# Designing a minibinder against a DUF4143 domain-containing protein

The target was a bacterial DUF4143 domain-containing protein.

Target sequence: MSKETISQYIQLLEKSFVIFRLPPFSRNLRNELSKLRKIYFIDLGIRNALIKNFNPLNLRTDVEAPWENFLIIERMKNNMTGDRYVNSYFWRTHQQQELDYLEEADGRLIAYEFKWRSGTWRPPKAFSAAYPGSSSALIHQENYFEFLELYD

Starting binder sequence: DYEENIRKLFAKYGGLTIVLNEEEIEKFSKDLEEIQKKELKKLEELAEEFPDVKEEFLSKVEKLFEIEMEVVQGKITNKEAIKRKKELLSQ

Predicted complex (target, then binder):
């Protein structure tokens, strides 16, 4: 192994295996739910496959979790790089209702759902009732460029 | 390899994105530490061929693994982890 190969290996470790941690969002969660944490691991192989070629992924049935993982991590990286004051969360209730990802910034609360294919989605009624001023969006293959702020 | 072991670890706890309580985070941290130790041992063996850079290389890998562990344990924020990794690269 050469010096350059060792340096490249360190760079790969630094870029490929970022573990991210999200707290739950709630003013009213029970104590045990408030202690839950959502842990993400970015996998360079999955990320590169998603960026380079979607067509093989359209033939898979297990793409939803990698898709969510990729979008949340890239969104959080963009928010941190831009020095935005954005708090990131997930949301879950004892009734097993959940939201994949939430952002809170400038007094606004935005709920996101991630699907590989386009469609319709609405947040759980319990969330909309608890946070009536909130907004929501479904992020999918046809609109993720705007979510990640990627342009031509 | 390391990537596959991390993937298997996440699968053990539910998949690529996992939700853990405090007890599960402690257990996950111990499992992650074992994977990191195994990788360091492998890298020590590989680095024997390059004694002039061995200590610097292994020190950097240990620091990277420590940063990941601190994120899992909640000792540092995601932003602080990214900053520390960038600083380590610039050395």
């Amino acid at each position: 192994m050469s010096k350059e190969t060792i340096s490249q290996y360190i760079q790969l470790l630094e870029k490929s295996f970022v573990i991210f941690r999200l707290p739950p969002f709630s003013r009213n969660l029970r104590n045990e739910l408030s202690k839950l944490r959502k842990i993400y691991f970015i996998d360079l192989g999955i990320r590169n496959a998603l960026i380079k070629n979607f067509n093989p992924l359209n033939l898979r049935t297990d793409v939803e979790a990698p898709w969510e993982n990729f979008l949340i991590i890239e969104r959080m990286k963009n928010n941190m790089t831009g020095d935005r004051y954005v708090n990131s969360y997930f949301w879950r209730t004892h009734q097993q209702q959940e939201l994949d990802y939430l952002e809170e910034a400038d007094g606004r609360l935005i709920a996101y759902e991630f699907k590989w294919r386009s469609g319709t989605w609405r947040p759980p009624k319990a969330f909309s009732a608890a946070y009536p001023g909130s907004s929501s969006a479904l992020i999918h293959q046809e609109n993720y460029f705007e979510f990640l702020e990627l342009y031509d | 390899d390391y990537e596959e072991n991390i993937r298997k670890l996440f699968a053990k706890y539910g998949g690529l994105t996992i939700v853990l309580n405090e007890e599960e985070i402690e257990k996950f941290s111990k499992d992650l530490e074992e994977i990191q130790k195994k990788e360091l041992k492998k890298l020590e063996e590989l680095a024997e061929e390059f004694p002039d850079v061995k200590e610097e290389f292994l020190s950097k890998v240990e620091k990277l693994f420590e940063i990941e562990m601190e994120v899992v344990q909640g000792k540092i924020t995601n932003k602080e982890a990214i900053k520390r990794k960038k600083e380590l690269l610039s050395q």

All structures and binding effects described here were computed by structure prediction, and none was measured in a laboratory.

## E to T at position 22

The first design changed E to T at position 22, in the binder's second helix. The starting binder could not be placed reliably on the target, so E22 had no known partner.

The edit was predicted to be tolerated, and the starting binder remained the parent sequence. T22 only grazed target K35, apparently too little to matter.

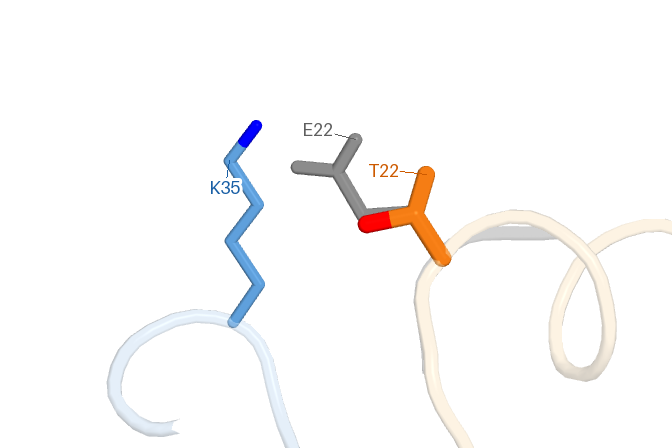
E to T at binder position 22 beside target K35, with the old side chain in gray, the new one in orange and target residues in blue. These views use one predicted model apiece and draw its polar contacts as dashes; some don't hold up in repeat predictions, and the text doesn't count them.

## Edits at positions 39, 46 and 68

This design changed E to I at position 39 and L to I at position 46, in the second helix, and E to V at position 68, in the third. None of the old residues had dependable contacts.

Predicted affinity was about the same, and the edits were dropped. The binder's placement stayed uncertain despite the swap of two acidic side chains for hydrophobic ones.

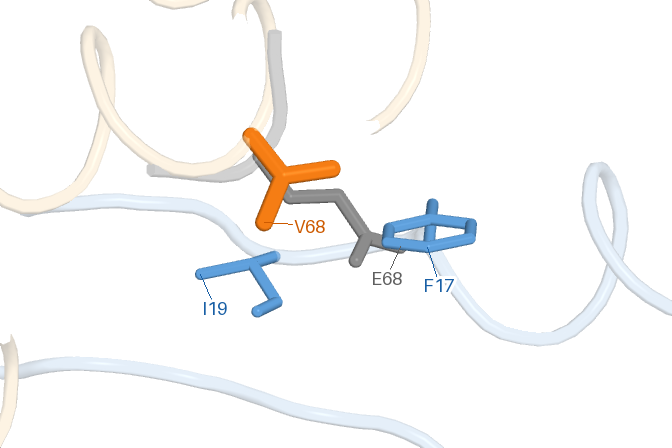
E to V at binder position 68, with target F17 and I19.

## Edits at positions 6, 10 and 16

The edits were I to T at position 6 and F to P at position 10, in the first helix, and L to V at position 16, in a loop. The old residues' partners were unknown.

The predicted effect was negative, so the parent sequence stayed. With no reliable complex, contacts could not explain the loss. Proline tends to break helices, making P10 a plausible but unproven cause.

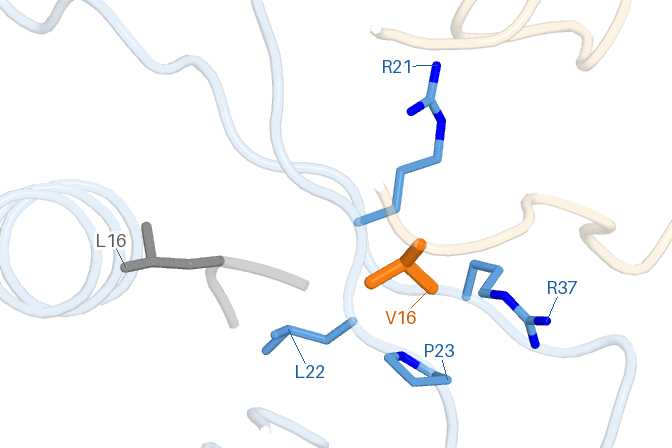
L to V at binder position 16, with the old binder laid onto the new pose near target R21, L22, P23 and R37.

## Edits at positions 3, 16 and 36

Still on the unplaced starting binder, this design changed E to I at position 3 (first helix), L to V at position 16 and Q to Y at position 36 (second helix).

Predicted binding hardly moved, and nothing was retained. V16 rested against target A65, Y36 brushed target I19, and I3 found no lasting partner. Since V16 was accepted here, the previous loss more likely came from the first-helix edits.

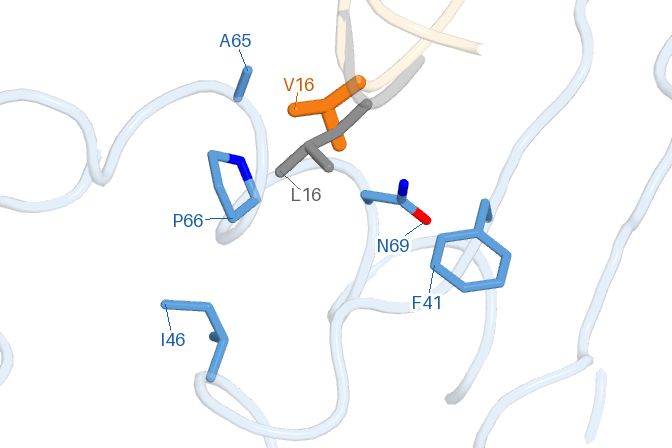
L to V at binder position 16, with target F41, I46, A65, P66 and N69.

## Edits at positions 2, 68 and 82

Next came Y to F at position 2, E to R at position 68 and I to F at position 82, in the first, third and fourth helices. None of the old residues had an established contact.

Predicted affinity was higher, and this design became the parent sequence. Binder F2 lay against target F17, and binder F82 against target M80 and T81. R68 also leaned on F17 and hydrogen-bonded to the backbone of target L13, E14 and F17.

Where a helix ends, as one does near target S16, backbone carbonyls are left exposed. Arginine can donate hydrogen bonds to them, whereas glutamate would be repelled. That may have anchored the binder, although the three edits shared the credit.

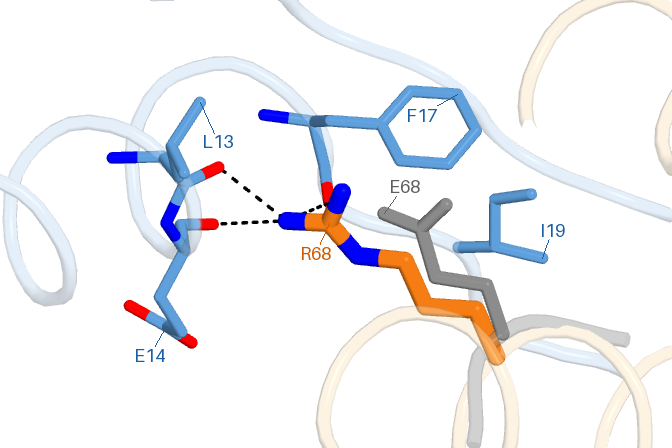
E to R at binder position 68, with target L13, E14, F17 and I19.

## E to V at position 22

In the new parent sequence, binder E22 lay against target K35. This design changed E to V at that position.

The predicted effect was neutral, and E22 stayed. V22 kept the K35 contact, while binder I18 gained target I39 and binder V19 lost target R92. As with threonine earlier, the negative charge seemed dispensable.

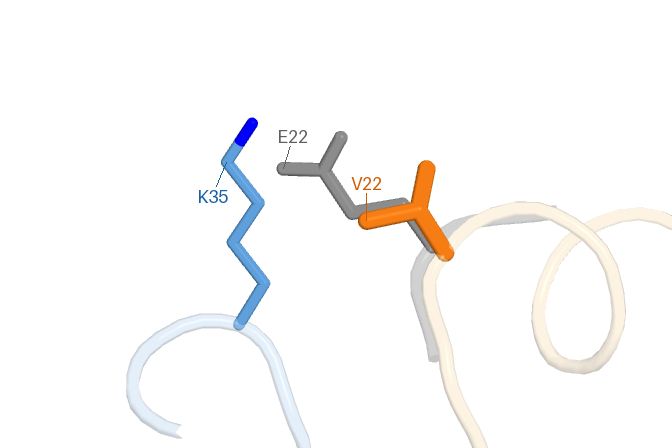
E to V at binder position 22, with target K35.

## Edits at positions 16, 56 and 57

This design changed L to M at position 16 and, in the third helix, E to Q at position 56 and F to M at position 57. L16 touched target P66, and its backbone hydrogen-bonded to target N69 and to the backbone of target F41. E56 skimmed target K3, and F57 covered target I6, Y9 and I10.

The set was predicted to be tolerated but was not kept. M16 preserved the old interactions and added side-chain contact with F41, whereas Q56 lost K3 and M57 lost Y9. Elsewhere, binder E39 gained a hydrogen bond to Y9, so gains and losses may have cancelled.

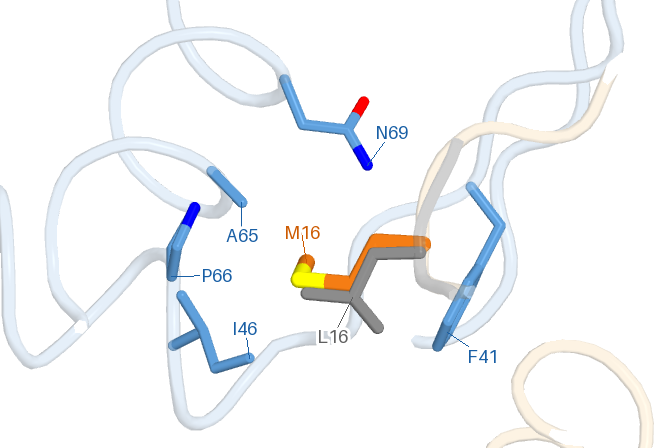
L to M at binder position 16, with target F41, I46, A65, P66 and N69.

## Edits at positions 16, 52 and 64

The edits were L to F at position 16, D to E at position 52 and L to I at position 64. L16 sat on target P66, the loop residue D52 had no stable partner, and L64, in the third helix, touched target L13 and E14.

Predicted affinity stayed level, leaving the parent sequence in place. F16 also reached target I46 and A65, E52 remained free, and I64 lost L13. The backbone hydrogen bonds at position 16 survived with leucine, methionine and phenylalanine alike, which may explain its tolerance.

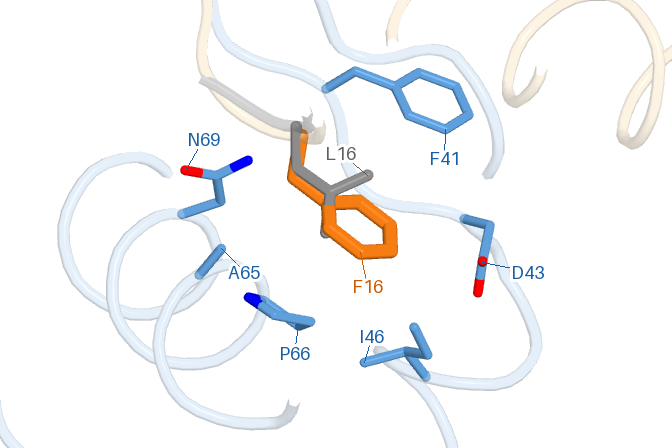
L to F at binder position 16, with target F41, D43, I46, A65, P66 and N69.

## T to A at position 17

This design changed T to A at position 17, in the binder's strand. T17 touched target K38 and Y40 and hydrogen-bonded to target N69.

The edit was predicted to be advantageous and was carried forward. A17 retained only Y40, but binder R7, F10 and I18 gained contacts with target F41, F17 and I39, respectively. The smaller side chain perhaps let its neighbours settle closer, outweighing the lost hydrogen bond.

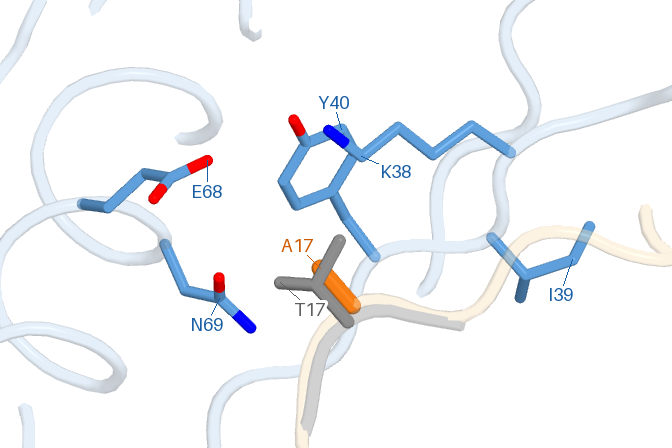
T to A at binder position 17, with target K38, I39, Y40, E68 and N69.

## Edits at positions 3 and 79

The edits were E to Q at position 3 and K to Q at position 79. E3 touched target S16 and sat near the like-charged target D43. K79, in the fourth helix, touched target M80 and formed a salt bridge with target D83.

Predicted binding was essentially unchanged, and neither edit was kept. The glutamines maintained the S16 and M80 contacts. A repulsion and an attraction had disappeared together, so either they offset each other or both mattered little.

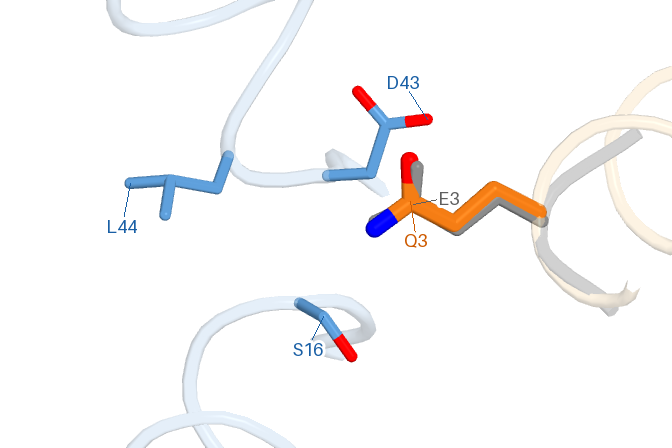
E to Q at binder position 3, with target S16, D43 and L44.

## Edits at positions 20 and 50

This design changed L to Q at position 20, in the strand, and F to M at position 50, in a loop. L20 made a backbone-to-backbone hydrogen bond with target R37, and F50 touched target M1.

The predicted effect was strongly negative, and the design was discarded. The binder could no longer be positioned with confidence. Glutamine has the same backbone groups as leucine, so any harm at position 20 was probably indirect, perhaps through lost hydrophobic support for the strand. The edit at position 50 could also have contributed.

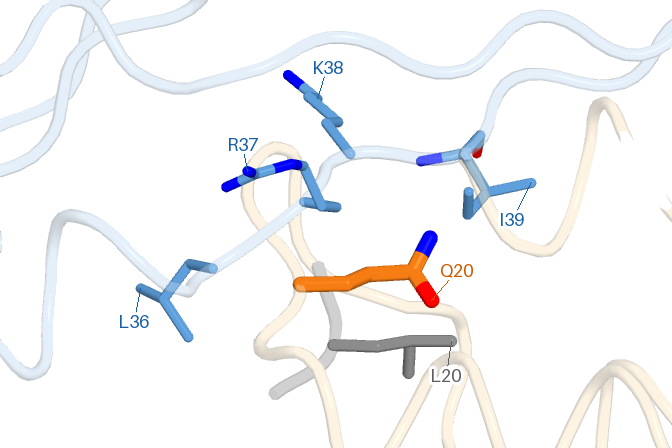
L to Q at binder position 20, with the variant laid onto the earlier design's pose near target L36, R37, K38 and I39.

## Edits at positions 3 and 64

Here the edits were E to I at position 3 and L to I at position 64. E3 lay by target S16 and D43, and L64 against target L13 and E14.

The pair made no appreciable difference to predicted affinity and was dropped. I3 touched target S16, F17 and D43, but I64 only skimmed target I10 and E14. Binder F10 and L32 lost F17, and binder K85 lost its salt bridge to E14. These losses may have masked a gain at position 3.

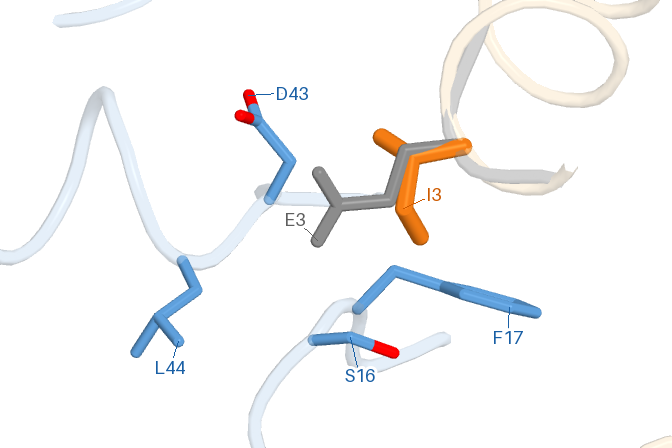
E to I at binder position 3, with target S16, F17, D43 and L44.

## Edits at positions 3, 17 and 68

This design changed E to Y at position 3, A to T at position 17 and R to Q at position 68. E3 touched target S16, A17 touched target Y40, and R68 bonded to the backbone of target L13, E14 and F17.

Predicted binding was weaker, so the parent sequence stood. Y3 kept S16, and T17 regained target K38. Q68 bonded to the backbone of target F17 and I19, abandoning L13 and E14, while binder F10 shifted from F17 and I19 to Y40. Restoring threonine undid an edit predicted to help on its own, and losing arginine's hold on the helix end may have added to the cost.

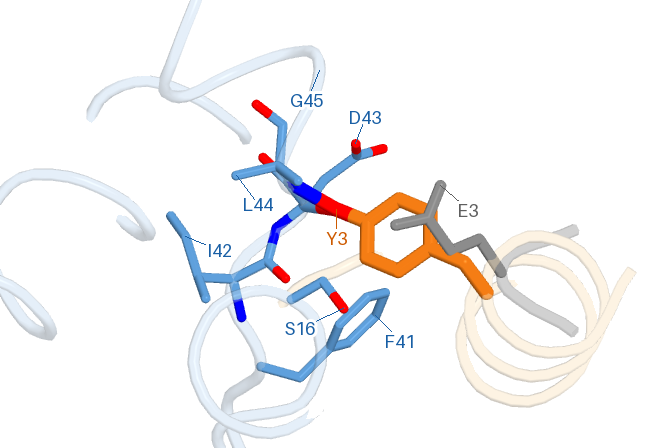
E to Y at binder position 3, with target S16, F41, I42, D43, L44 and G45.

## K to A at position 79

The single edit was K to A at position 79, where lysine touched target M80 and paired with target D83.

It was predicted to be tolerated, though it was not adopted. A79 still touched M80, and binder E56 gained contact with target K3. Neither glutamine nor alanine had shown a cost here, suggesting that the salt bridge contributed little.

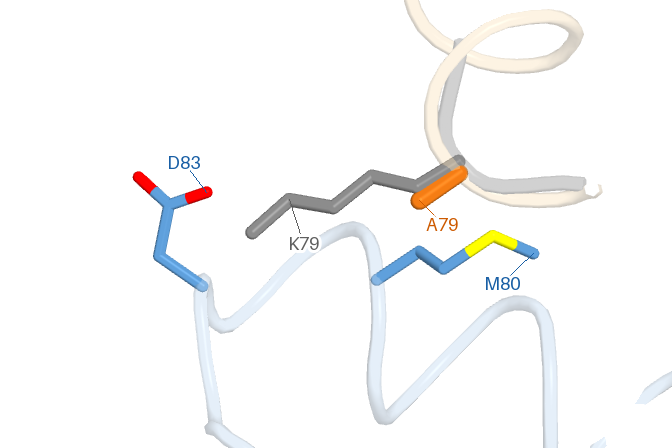
K to A at binder position 79, with target M80 and D83.

## Edits at positions 22 and 68

This design changed E to F at position 22 and R to Y at position 68. E22 lightly touched target K35, while R68 leaned on target F17 and bonded to the backbone around it.

Predicted affinity was lower, and both edits were rejected. F22 rested on K35. Y68 spread over target F17, V18 and I19 and kept the backbone bond to F17, but lost those to L13 and E14. Binder R7 lost target F41, and F10 again shifted to target Y40. As with glutamine, giving up the helix end was a likely cause, though F22 was never tested alone.

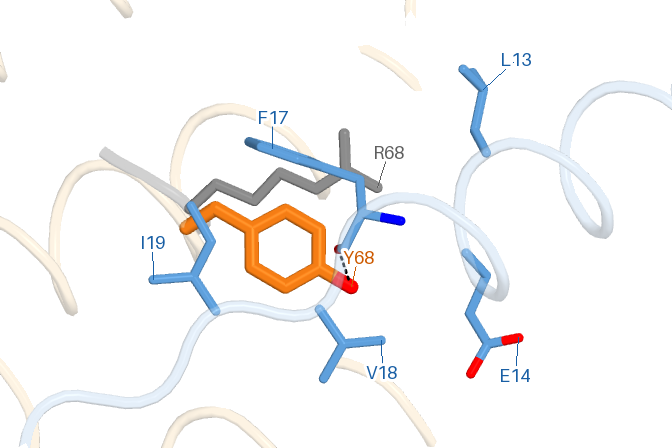
R to Y at binder position 68, with target L13, E14, F17, V18 and I19.

## Edits at positions 19 and 85

The edits were V to I at position 19, in the strand, and K to D at position 85, in the fourth helix. V19 sat against target L36, K38 and F90, and K85 formed a salt bridge with target E14.

The predicted effect was positive, giving a new parent sequence. I19 had the same partners and may have filled the space among them better. D85 placed a like charge next to E14, so its contacts did not explain the gain. Elsewhere, binder E56 formed a salt bridge with target K3 and binder F65 reached target L13, while E3, R7 and F10 each lost a partner. Neither edit could be credited separately.

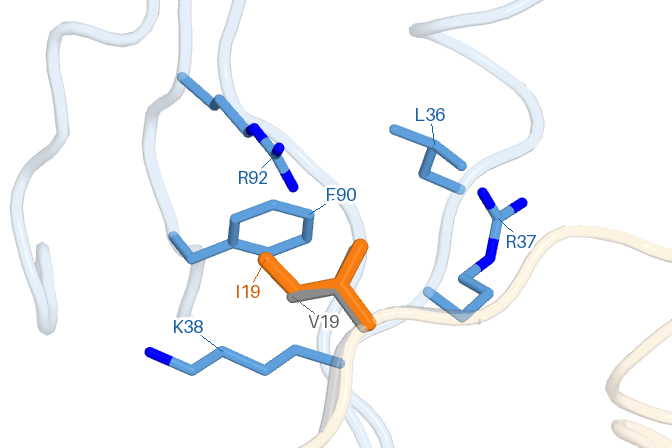
V to I at binder position 19, with target L36, R37, K38, F90 and R92.

## Edits at positions 2 and 3

This design changed F to L at position 2 and E to M at position 3. F2 touched target L13 and F17, and E3 sat near the negative charge of target D43.

Predicted binding was stronger, and both edits were kept. L2 only brushed L13, but M3 extended across target S16, F17, F41 and D43. Removing the charge had not sufficed in the designs with glutamine, isoleucine or tyrosine, none of which reached F41. Methionine's flexible reach may have been the difference, possibly helped by the smaller L2.

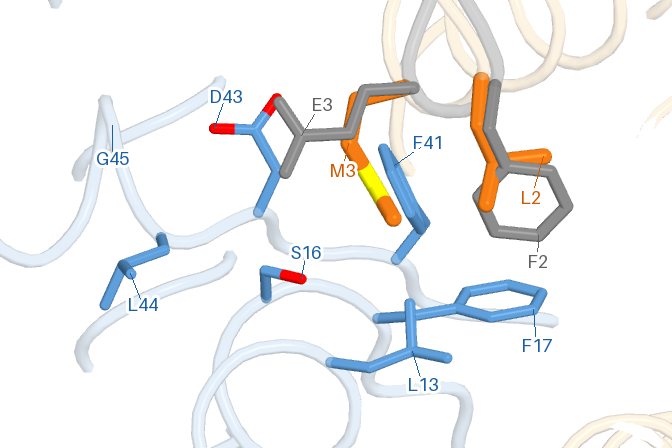
E to M at binder position 3 and F to L at position 2, with target L13, S16, F17, F41, D43, L44 and G45.

## The resulting binder

That design was the best overall, with a confidently modelled interface and much higher predicted affinity than the start. Its retained edits were L2, M3, A17, I19, R68, F82 and D85.

Final binder sequence: DLMENIRKLFAKYGGLAIILNEEEIEKFSKDLEEIQKKELKKLEELAEEFPDVKEEFLSKVEKLFEIRMEVVQGKITNKEAFKRDKELLSQ

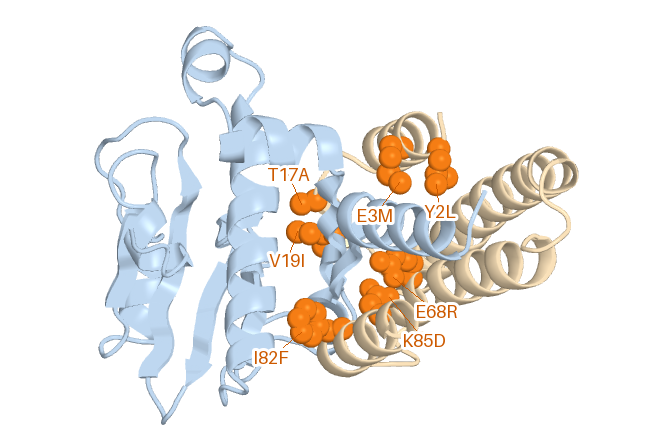
The final complex, with the target in pale blue, the binder in pale orange and side chains that differ from the start as orange spheres.

## What this target wants from a binder

The predictions favored a binder strand whose backbone, at positions 16, 18 and 20, paired with target F41, I39 and R37. Along it, they favored small alanine at position 17, the only gain traced to a single edit, and isoleucine at position 19 against target L36, K38 and F90. Position 16 accepted several hydrophobic side chains.

Around the strand, the favored design was largely hydrophobic. Binder M3, I6 and F10 covered target F17, F41 and I39, binder F57, L64 and F65 lined the target's first helix, and binder F82 met target M80 and T81. Among polar contacts, the predictions favored arginine at position 68, bonded to the backbone at that helix's end. Binder R7 paired with target D43, whereas charges at positions 22 and 79 appeared optional.

The predictions argued against threonine at position 17 and, on evidence from combined edits only, against glutamine or tyrosine at position 68 and T6 with P10 in the first helix. Above all, they disfavored replacing L20 with glutamine and F50 with methionine together.